# Reading a Binding Site: A Minibinder Against a Nucleotidyltransferase Domain

## The site and the starting binder

One exposed tryptophan gives this site its character. It sits on a target helix, a broad, greasy side chain with charged residues close by, and any binder that lands here has to do something with it. The target is the polymerase beta nucleotidyltransferase domain-containing protein from Alphaproteobacteria, a member of a family of enzymes that transfer nucleotides. The binder is a minibinder of 64 residues.

Target sequence: MTVWLRAAMAGATANLQTAFLFGSAIDPKAVARDIDIVLVTKEGAGEKGWHAIRDWRDRLAVDFEERFHMPLSAMVVTPSEWAEIDGVVVREREVLI

Starting binder sequence: FEVRYEFLKALLKIIKAAEKSGDDERALREIDAAYEYARSEYPDKAELFGDFYRMARKHVERLQ

Backbone model:
Amino acid sequence: MTVWLRAAMAGATANLQTAFLFGSAIDPKAVARDIDIVLVTKEGAGEKGWHAIRDWRDRLAVDFEERFHMPLSAMVVTPSEWAEIDGVVVREREVLI
Amino acid sequence: FEVRYEFLKALLKIIKAAEKSGDDERALREIDAAYEYARSEYPDKAELFGDFYRMARKHVERLQ
């Protein structure tokens, strides 16, 4: 699952700074019903970079669900937005890239 | 794009209040209202708000 996700993200590195797995997927006590991901755009990528990653994310979500039979809940954020949600909404996380 | 950031801040304020008060149902109502307002004010930009809306609802629902 994470190996596949990391391989897919190699194709998006032009606009993608980092990505994190979080939520029930990283909690060993939880039964995951979907996979929660944060996709952080590169600093300076702007609206164009955000749209590019979002379009890529929508395709990735289709491919992920087809392969793993689980919904992918991937949120696309700028670095400034990530700074606001880190430690508030997303606390424990695993680095994908 | 700045309206998206303001929407995020509004949702985080609701989330933080819900964690303090424990009133999840009120938080969900406030999140829904904020989303409807943002979409009404910026109908051509509705795509900018959806991820944050879903994030906020899921977060509050997990508090239950």

The tryptophan is W50 of the target. Around it lie basic residues (R54, R57), an acidic stretch (E81, E84), a hydrophobic strand (M75, V76, V77) and, further off, a pair of aspartates, D34 and D36. The starting binder addresses all of this with two helices, helix 1 and helix 3, plus the loop residue F1. Nothing here comes from the bench: the structures and the binding effects alike are a prediction model's plausible guesses.

Each variant below is built on the incumbent, the best design so far. At first, that is the starting binder.

## The charged rim

The first variant carries E19Y, near the end of helix 1. Bottom line on E19Y: predicted binding is unaffected, and the incumbent stays. In the incumbent, the binder's E19 forms a salt bridge with the target's R91. The tyrosine replaces it with hydrogen bonds to R91 and to the backbone of V88. A plausible reading is that one polar interaction stands in for another.

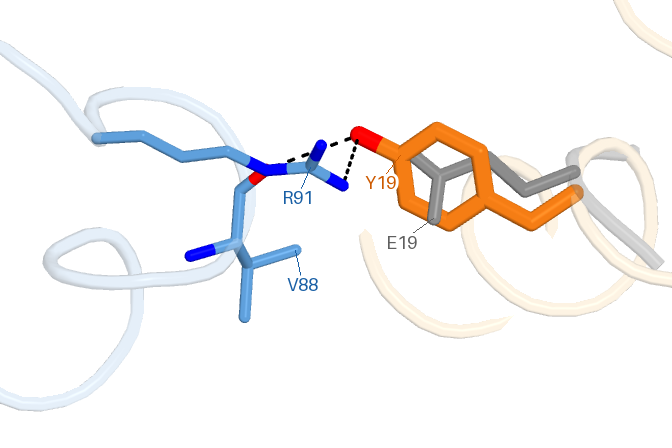
Close-up of E19Y with target residues V88 and R91; the old side chain is gray, the new one orange and the target blue. These views use one predicted model apiece and draw its polar contacts as dashes; the text counts only contacts that most of the models share.

Next comes E47K, on helix 3. The affinity annotation for E47K is no predicted departure from the incumbent, which is kept. The binder's E47 pairs with the target's R54 in a salt bridge. Lysine has the same charge as that arginine, yet it is modelled lying against R54, while M55 of the binder loses its contact with I85. Since reversing the charge costs nothing visible, the original salt bridge probably contributes little.

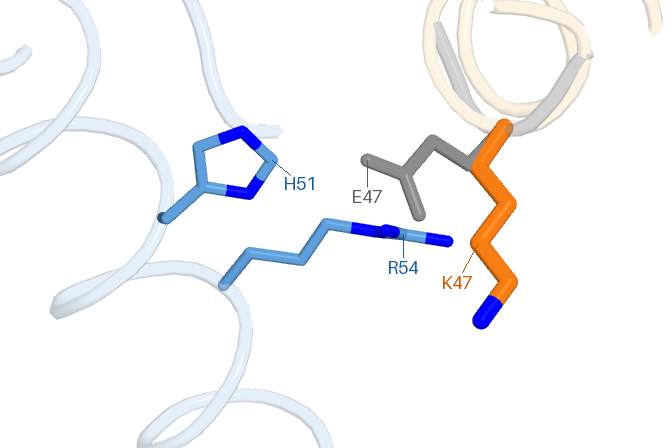
Close-up of E47K with target residues H51 and R54.

The third mutation is L12K, in the middle of helix 1. Swap in L12K and the binder ends up, by prediction, binding just like the incumbent, so it is not carried forward. L12 rests against the target's E84. Lysine forms a salt bridge with E84 and also reaches V88. Against that, K16 of the binder loses V88, and D51 loses both its salt bridge with R57 and its hydrogen bond to the backbone of V76. The new charge pairing may simply be offset by these losses.

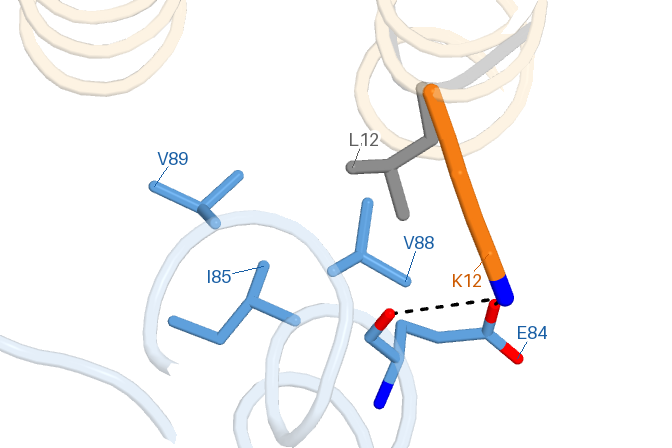
Close-up of L12K with target residues E84, I85, V88 and V89.

Position 19 returns with E19R. Bottom line on E19R: predicted binding is again unaffected, and the incumbent keeps its glutamate. The salt bridge with R91 is gone, and the new arginine sits near R91, like charge beside like charge. It also packs against V88 and hydrogen-bonds to that residue's backbone, which may compensate. Acid, aromatic and base all come out level here, so the position looks tolerant.

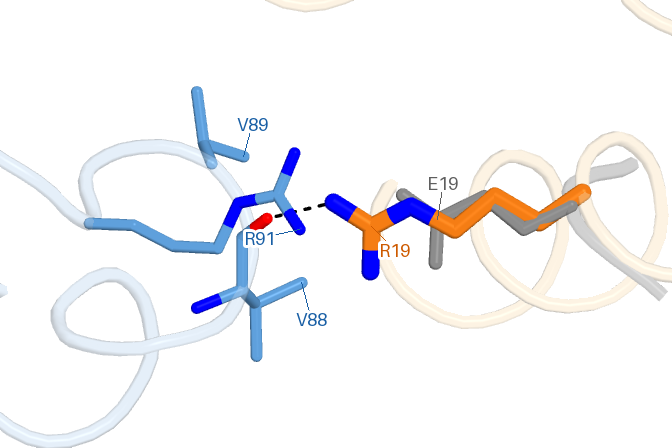
Close-up of E19R with target residues V88, V89 and R91.

## The hydrophobic strand and its neighbors

F52M moves to helix 3, where the binder faces the strand. The affinity annotation for F52M is no predicted departure from the incumbent, which stays in place. F52 covers M75, V77 and E81 of the target. Methionine makes only slight contact with V77 and E81, and the neighboring D51 loses its interactions with R57, M75 and the backbone of V76. So much lost contact would suggest a penalty, and the contacts don't explain why none is predicted.

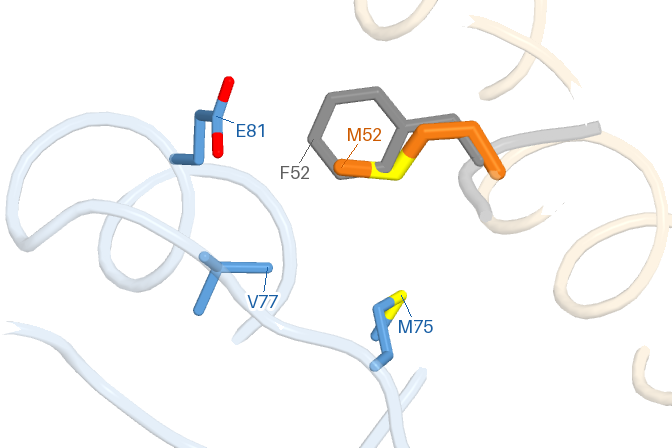
Close-up of F52M with target residues M75, V77 and E81.

The next variant makes two changes at once, L8H + K58Y, one on each of the contacting helices. Swap in L8H + K58Y and the binder ends up a weaker binder by prediction, so both are dropped. L8 nestles against E81, E84 and I85. K58 forms salt bridges with D34 and D36 and a hydrogen bond with S73. Neither replacement settles into a position the model is sure of. Losing a greasy side chain and a positive charge opposite two aspartates could each hurt, but the pair was tested together, so the blame can't be divided.

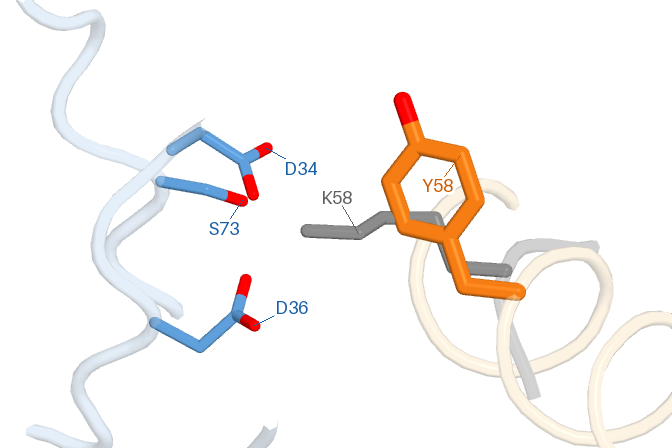
Close-up of K58Y with target residues D34, D36 and S73.

L48F returns to the tryptophan. Bottom line on L48F: predicted binding is unaffected, and the incumbent is retained. L48 on helix 3 packs against the target's W50, and so does the phenylalanine. One hydrophobic side chain replaces another on the same partner, which fits the level result.

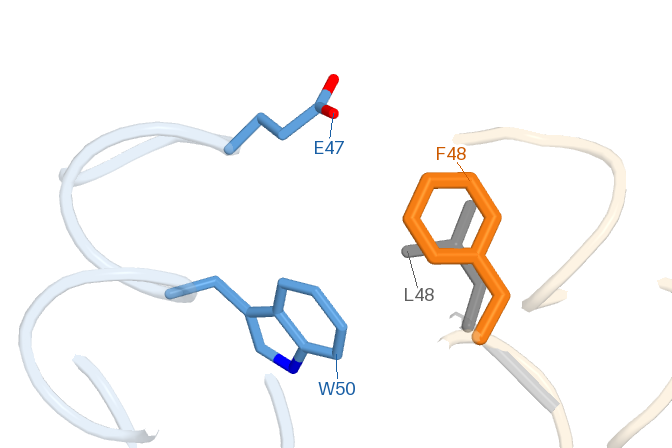
Close-up of L48F with target residues E47 and W50.

Y5L tests helix 1 above the acidic stretch. The affinity annotation for Y5L is no predicted departure from the incumbent, which remains. Y5 packs against E81 and E84 and hydrogen-bonds to E84. Leucine can't make that hydrogen bond and touches the two glutamates only lightly, while M55 loses I85. The tyrosine's visible interactions therefore seem to be worth little overall.

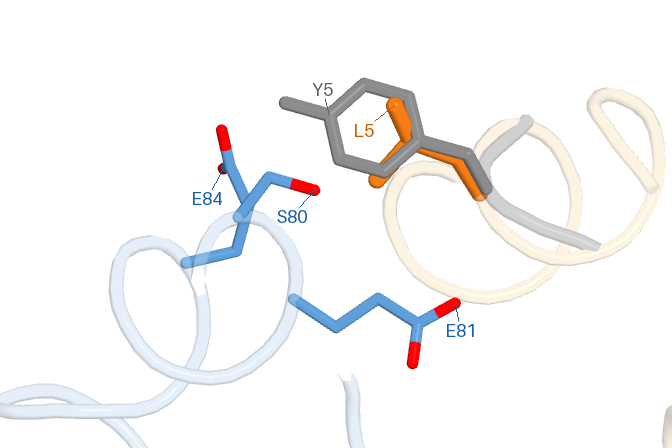
Close-up of Y5L with target residues S80, E81 and E84.

F52L goes back to the strand. Swap in F52L and the binder ends up, by prediction, binding just like the incumbent, so phenylalanine stays. The leucine has no lasting contact with the target, and D51 again loses R57, M75 and the backbone of V76. The only gain is L12 reaching V88. As with F52M, the contacts look poorer and the prediction doesn't follow them.

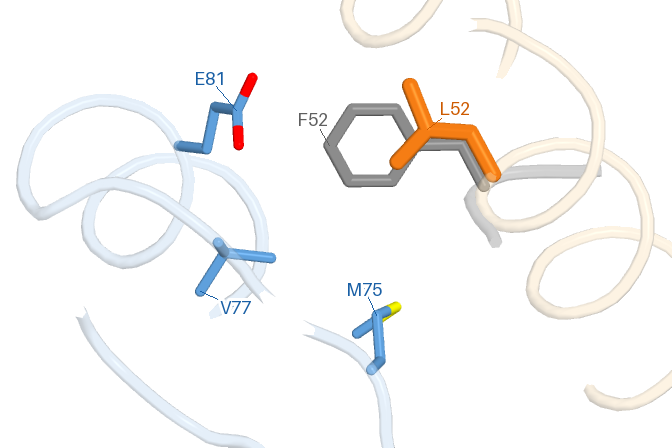
Close-up of F52L with target residues M75, V77 and E81.

## The loop beside the tryptophan

F1M changes the binder's first residue, in the loop ahead of helix 1. Bottom line on F1M: much improved binding is predicted, a large step, and this variant becomes the incumbent. F1 packs against the target's E47, W50 and T78. Methionine keeps E47 and W50 but gives up T78, and elsewhere R62 of the binder gains a salt bridge with D34. Direct contact at position 1 has not grown, so the reason may be fit: methionine is slim and flexible, and can adapt to the tryptophan more easily than a rigid ring.

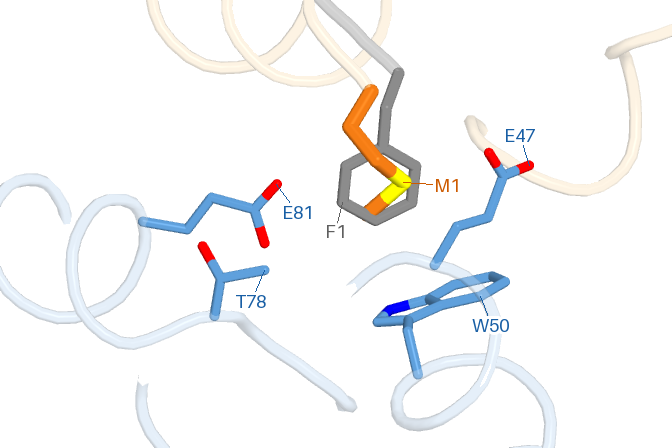
Close-up of F1M with target residues E47, W50, T78 and E81.

M1Y puts a ring back at the same position. The affinity annotation for M1Y is a steep predicted decline from the incumbent, which keeps its methionine. The tyrosine still touches E47 of the target but no longer W50, and the salt bridge between R62 and D34 disappears. This agrees with the idea that a rigid ring fits poorly here, and tyrosine adds a polar hydroxyl as well.

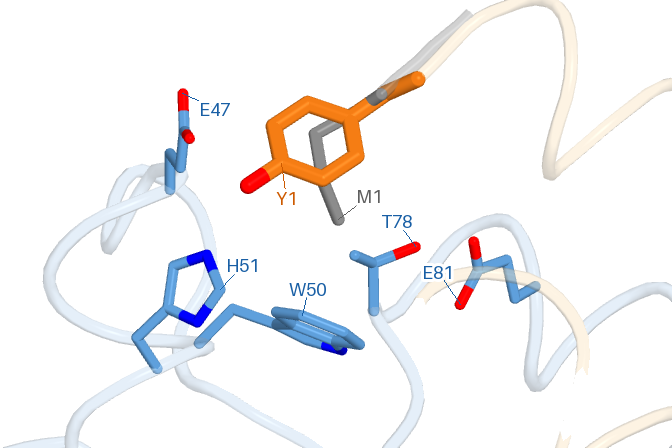
Close-up of M1Y with target residues E47, W50, H51, T78 and E81.

## Helix 1 over the acidic stretch

The next variant pairs Y5M + D24V, the first on helix 1 and the second on helix 2. Swap in Y5M + D24V and the binder ends up a stronger binder by prediction, and it becomes the incumbent. M5 gives up the tyrosine's hydrogen bond to E84 but packs against S80, E81 and E84. Position 24 has no steady contact with the target before or after. Two contacts vanish elsewhere: K58 with S73, and R62 with D34. Methionine's longer reach over the glutamates may help, but D24V was never tried alone, so the gain belongs to the pair.

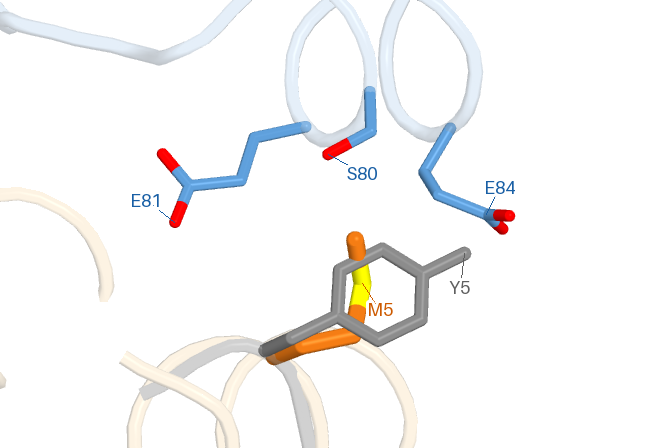
Close-up of Y5M with target residues S80, E81 and E84.

S21T sits near the end of helix 1. Bottom line on S21T: predicted binding is unaffected, and the serine stays. Neither side chain has a steady contact with the target. The two are also chemically close, both small and carrying a hydroxyl, so a level result is unsurprising.

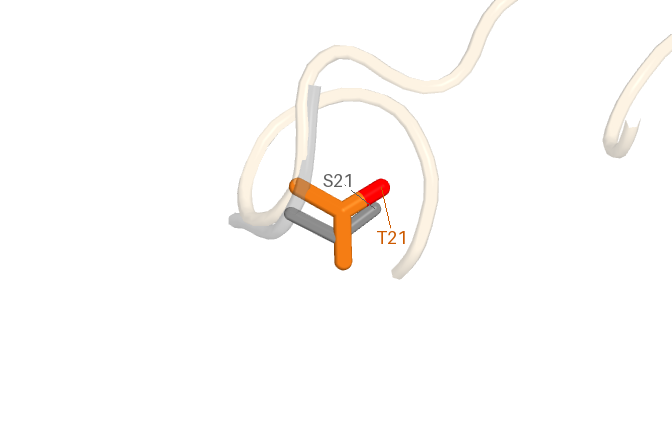
Close-up of S21T, with no target residue near enough to be drawn.

## Positions that shape the helices

G50P falls early in helix 3. The affinity annotation for G50P is a predicted improvement over the incumbent, and the proline is carried forward. Neither residue contacts the target steadily. Nearby, K58 regains its hydrogen bond with S73, while the binder's R54 comes close to the target's R57, an unfavorable pairing of like charges. Glycine is the most flexible residue and proline the most rigid, so a stiffer backbone is a reasonable guess at the cause.

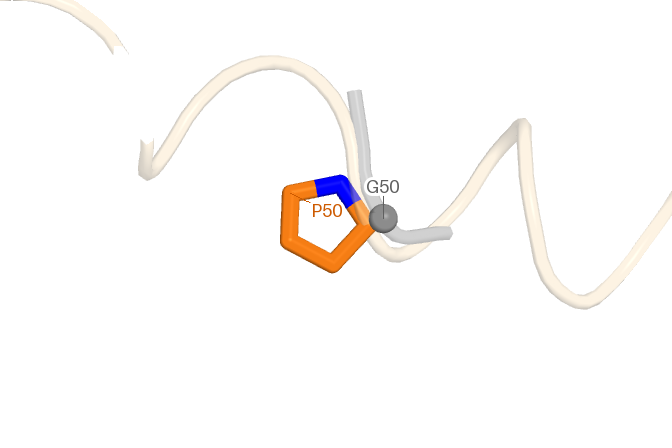
Close-up of G50P, with no target residue near enough to be drawn.

E2P is at the very start of helix 1. Swap in E2P and the binder ends up a stronger binder by prediction, and it becomes the incumbent. Again neither side chain has a steady contact with the target, and no other contact changes. Proline is well tolerated in a helix's first turn, where it can stiffen the backbone; that may be the benefit, though the contacts can't confirm it.

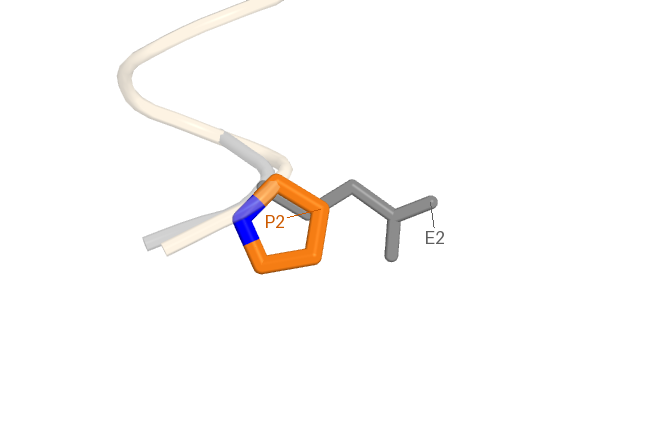
Close-up of E2P, with no target residue near enough to be drawn.

E47Y revisits helix 3. Bottom line on E47Y: predicted binding is unaffected, and the incumbent holds. By now the binder's E47 no longer pairs with R54; it packs against H51 and R54 and lies near the target's own E47, acid beside acid. Tyrosine hydrogen-bonds to that glutamate and packs against W50 and H51, but loses R54. Relieving the repulsion might be expected to help, yet the contacts don't show why it brings no gain.

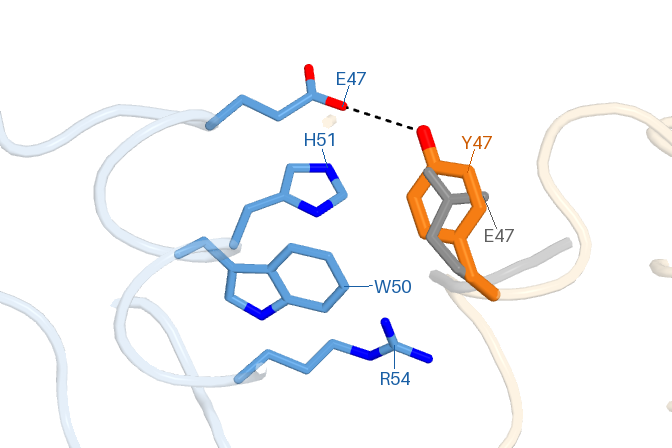
Close-up of E47Y with target residues E47, W50, H51 and R54.

The best design overall is therefore the one carrying F1M, E2P, Y5M, D24V and G50P. It is predicted to bind far better than the starting binder, with a confidently modelled interface.

Final binder sequence: MPVRMEFLKALLKIIKAAEKSGDVERALREIDAAYEYARSEYPDKAELFPDFYRMARKHVERLQ

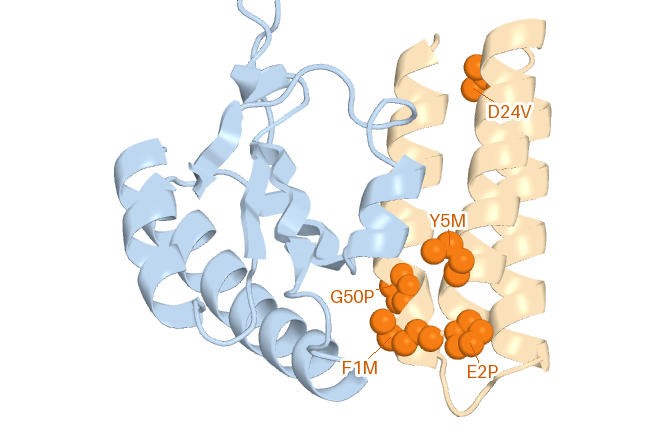
The whole final complex, with the target in pale blue, the binder in pale orange and the side chains that differ from the start as orange spheres.

## What this target wants from a binder

The predictions favor a slim, flexible hydrophobic residue at position 1, against the target's W50. Methionine is far ahead of both rings tried there, which makes this the clearest lesson of the series. At position 48, also on W50, leucine and phenylalanine serve equally well.

Over E81 and E84, methionine at position 5 looks promising, though its gain came together with D24V. Leucine at position 8 and lysine at position 58, which faces D34 and D36, are best left alone: replacing both weakened predicted binding, and which one matters more is unknown.

Positions 12, 19, 47 and 52 tolerate quite different side chains, so their contacts, however convincing they look, are weak guides to predicted affinity. The gains from proline at positions 2 and 50 point away from the interface, towards the binder's own backbone as a place to look for improvement. What the predictions warn against most clearly is an aromatic ring at position 1, followed by giving up the leucine at 8 and the lysine at 58 together.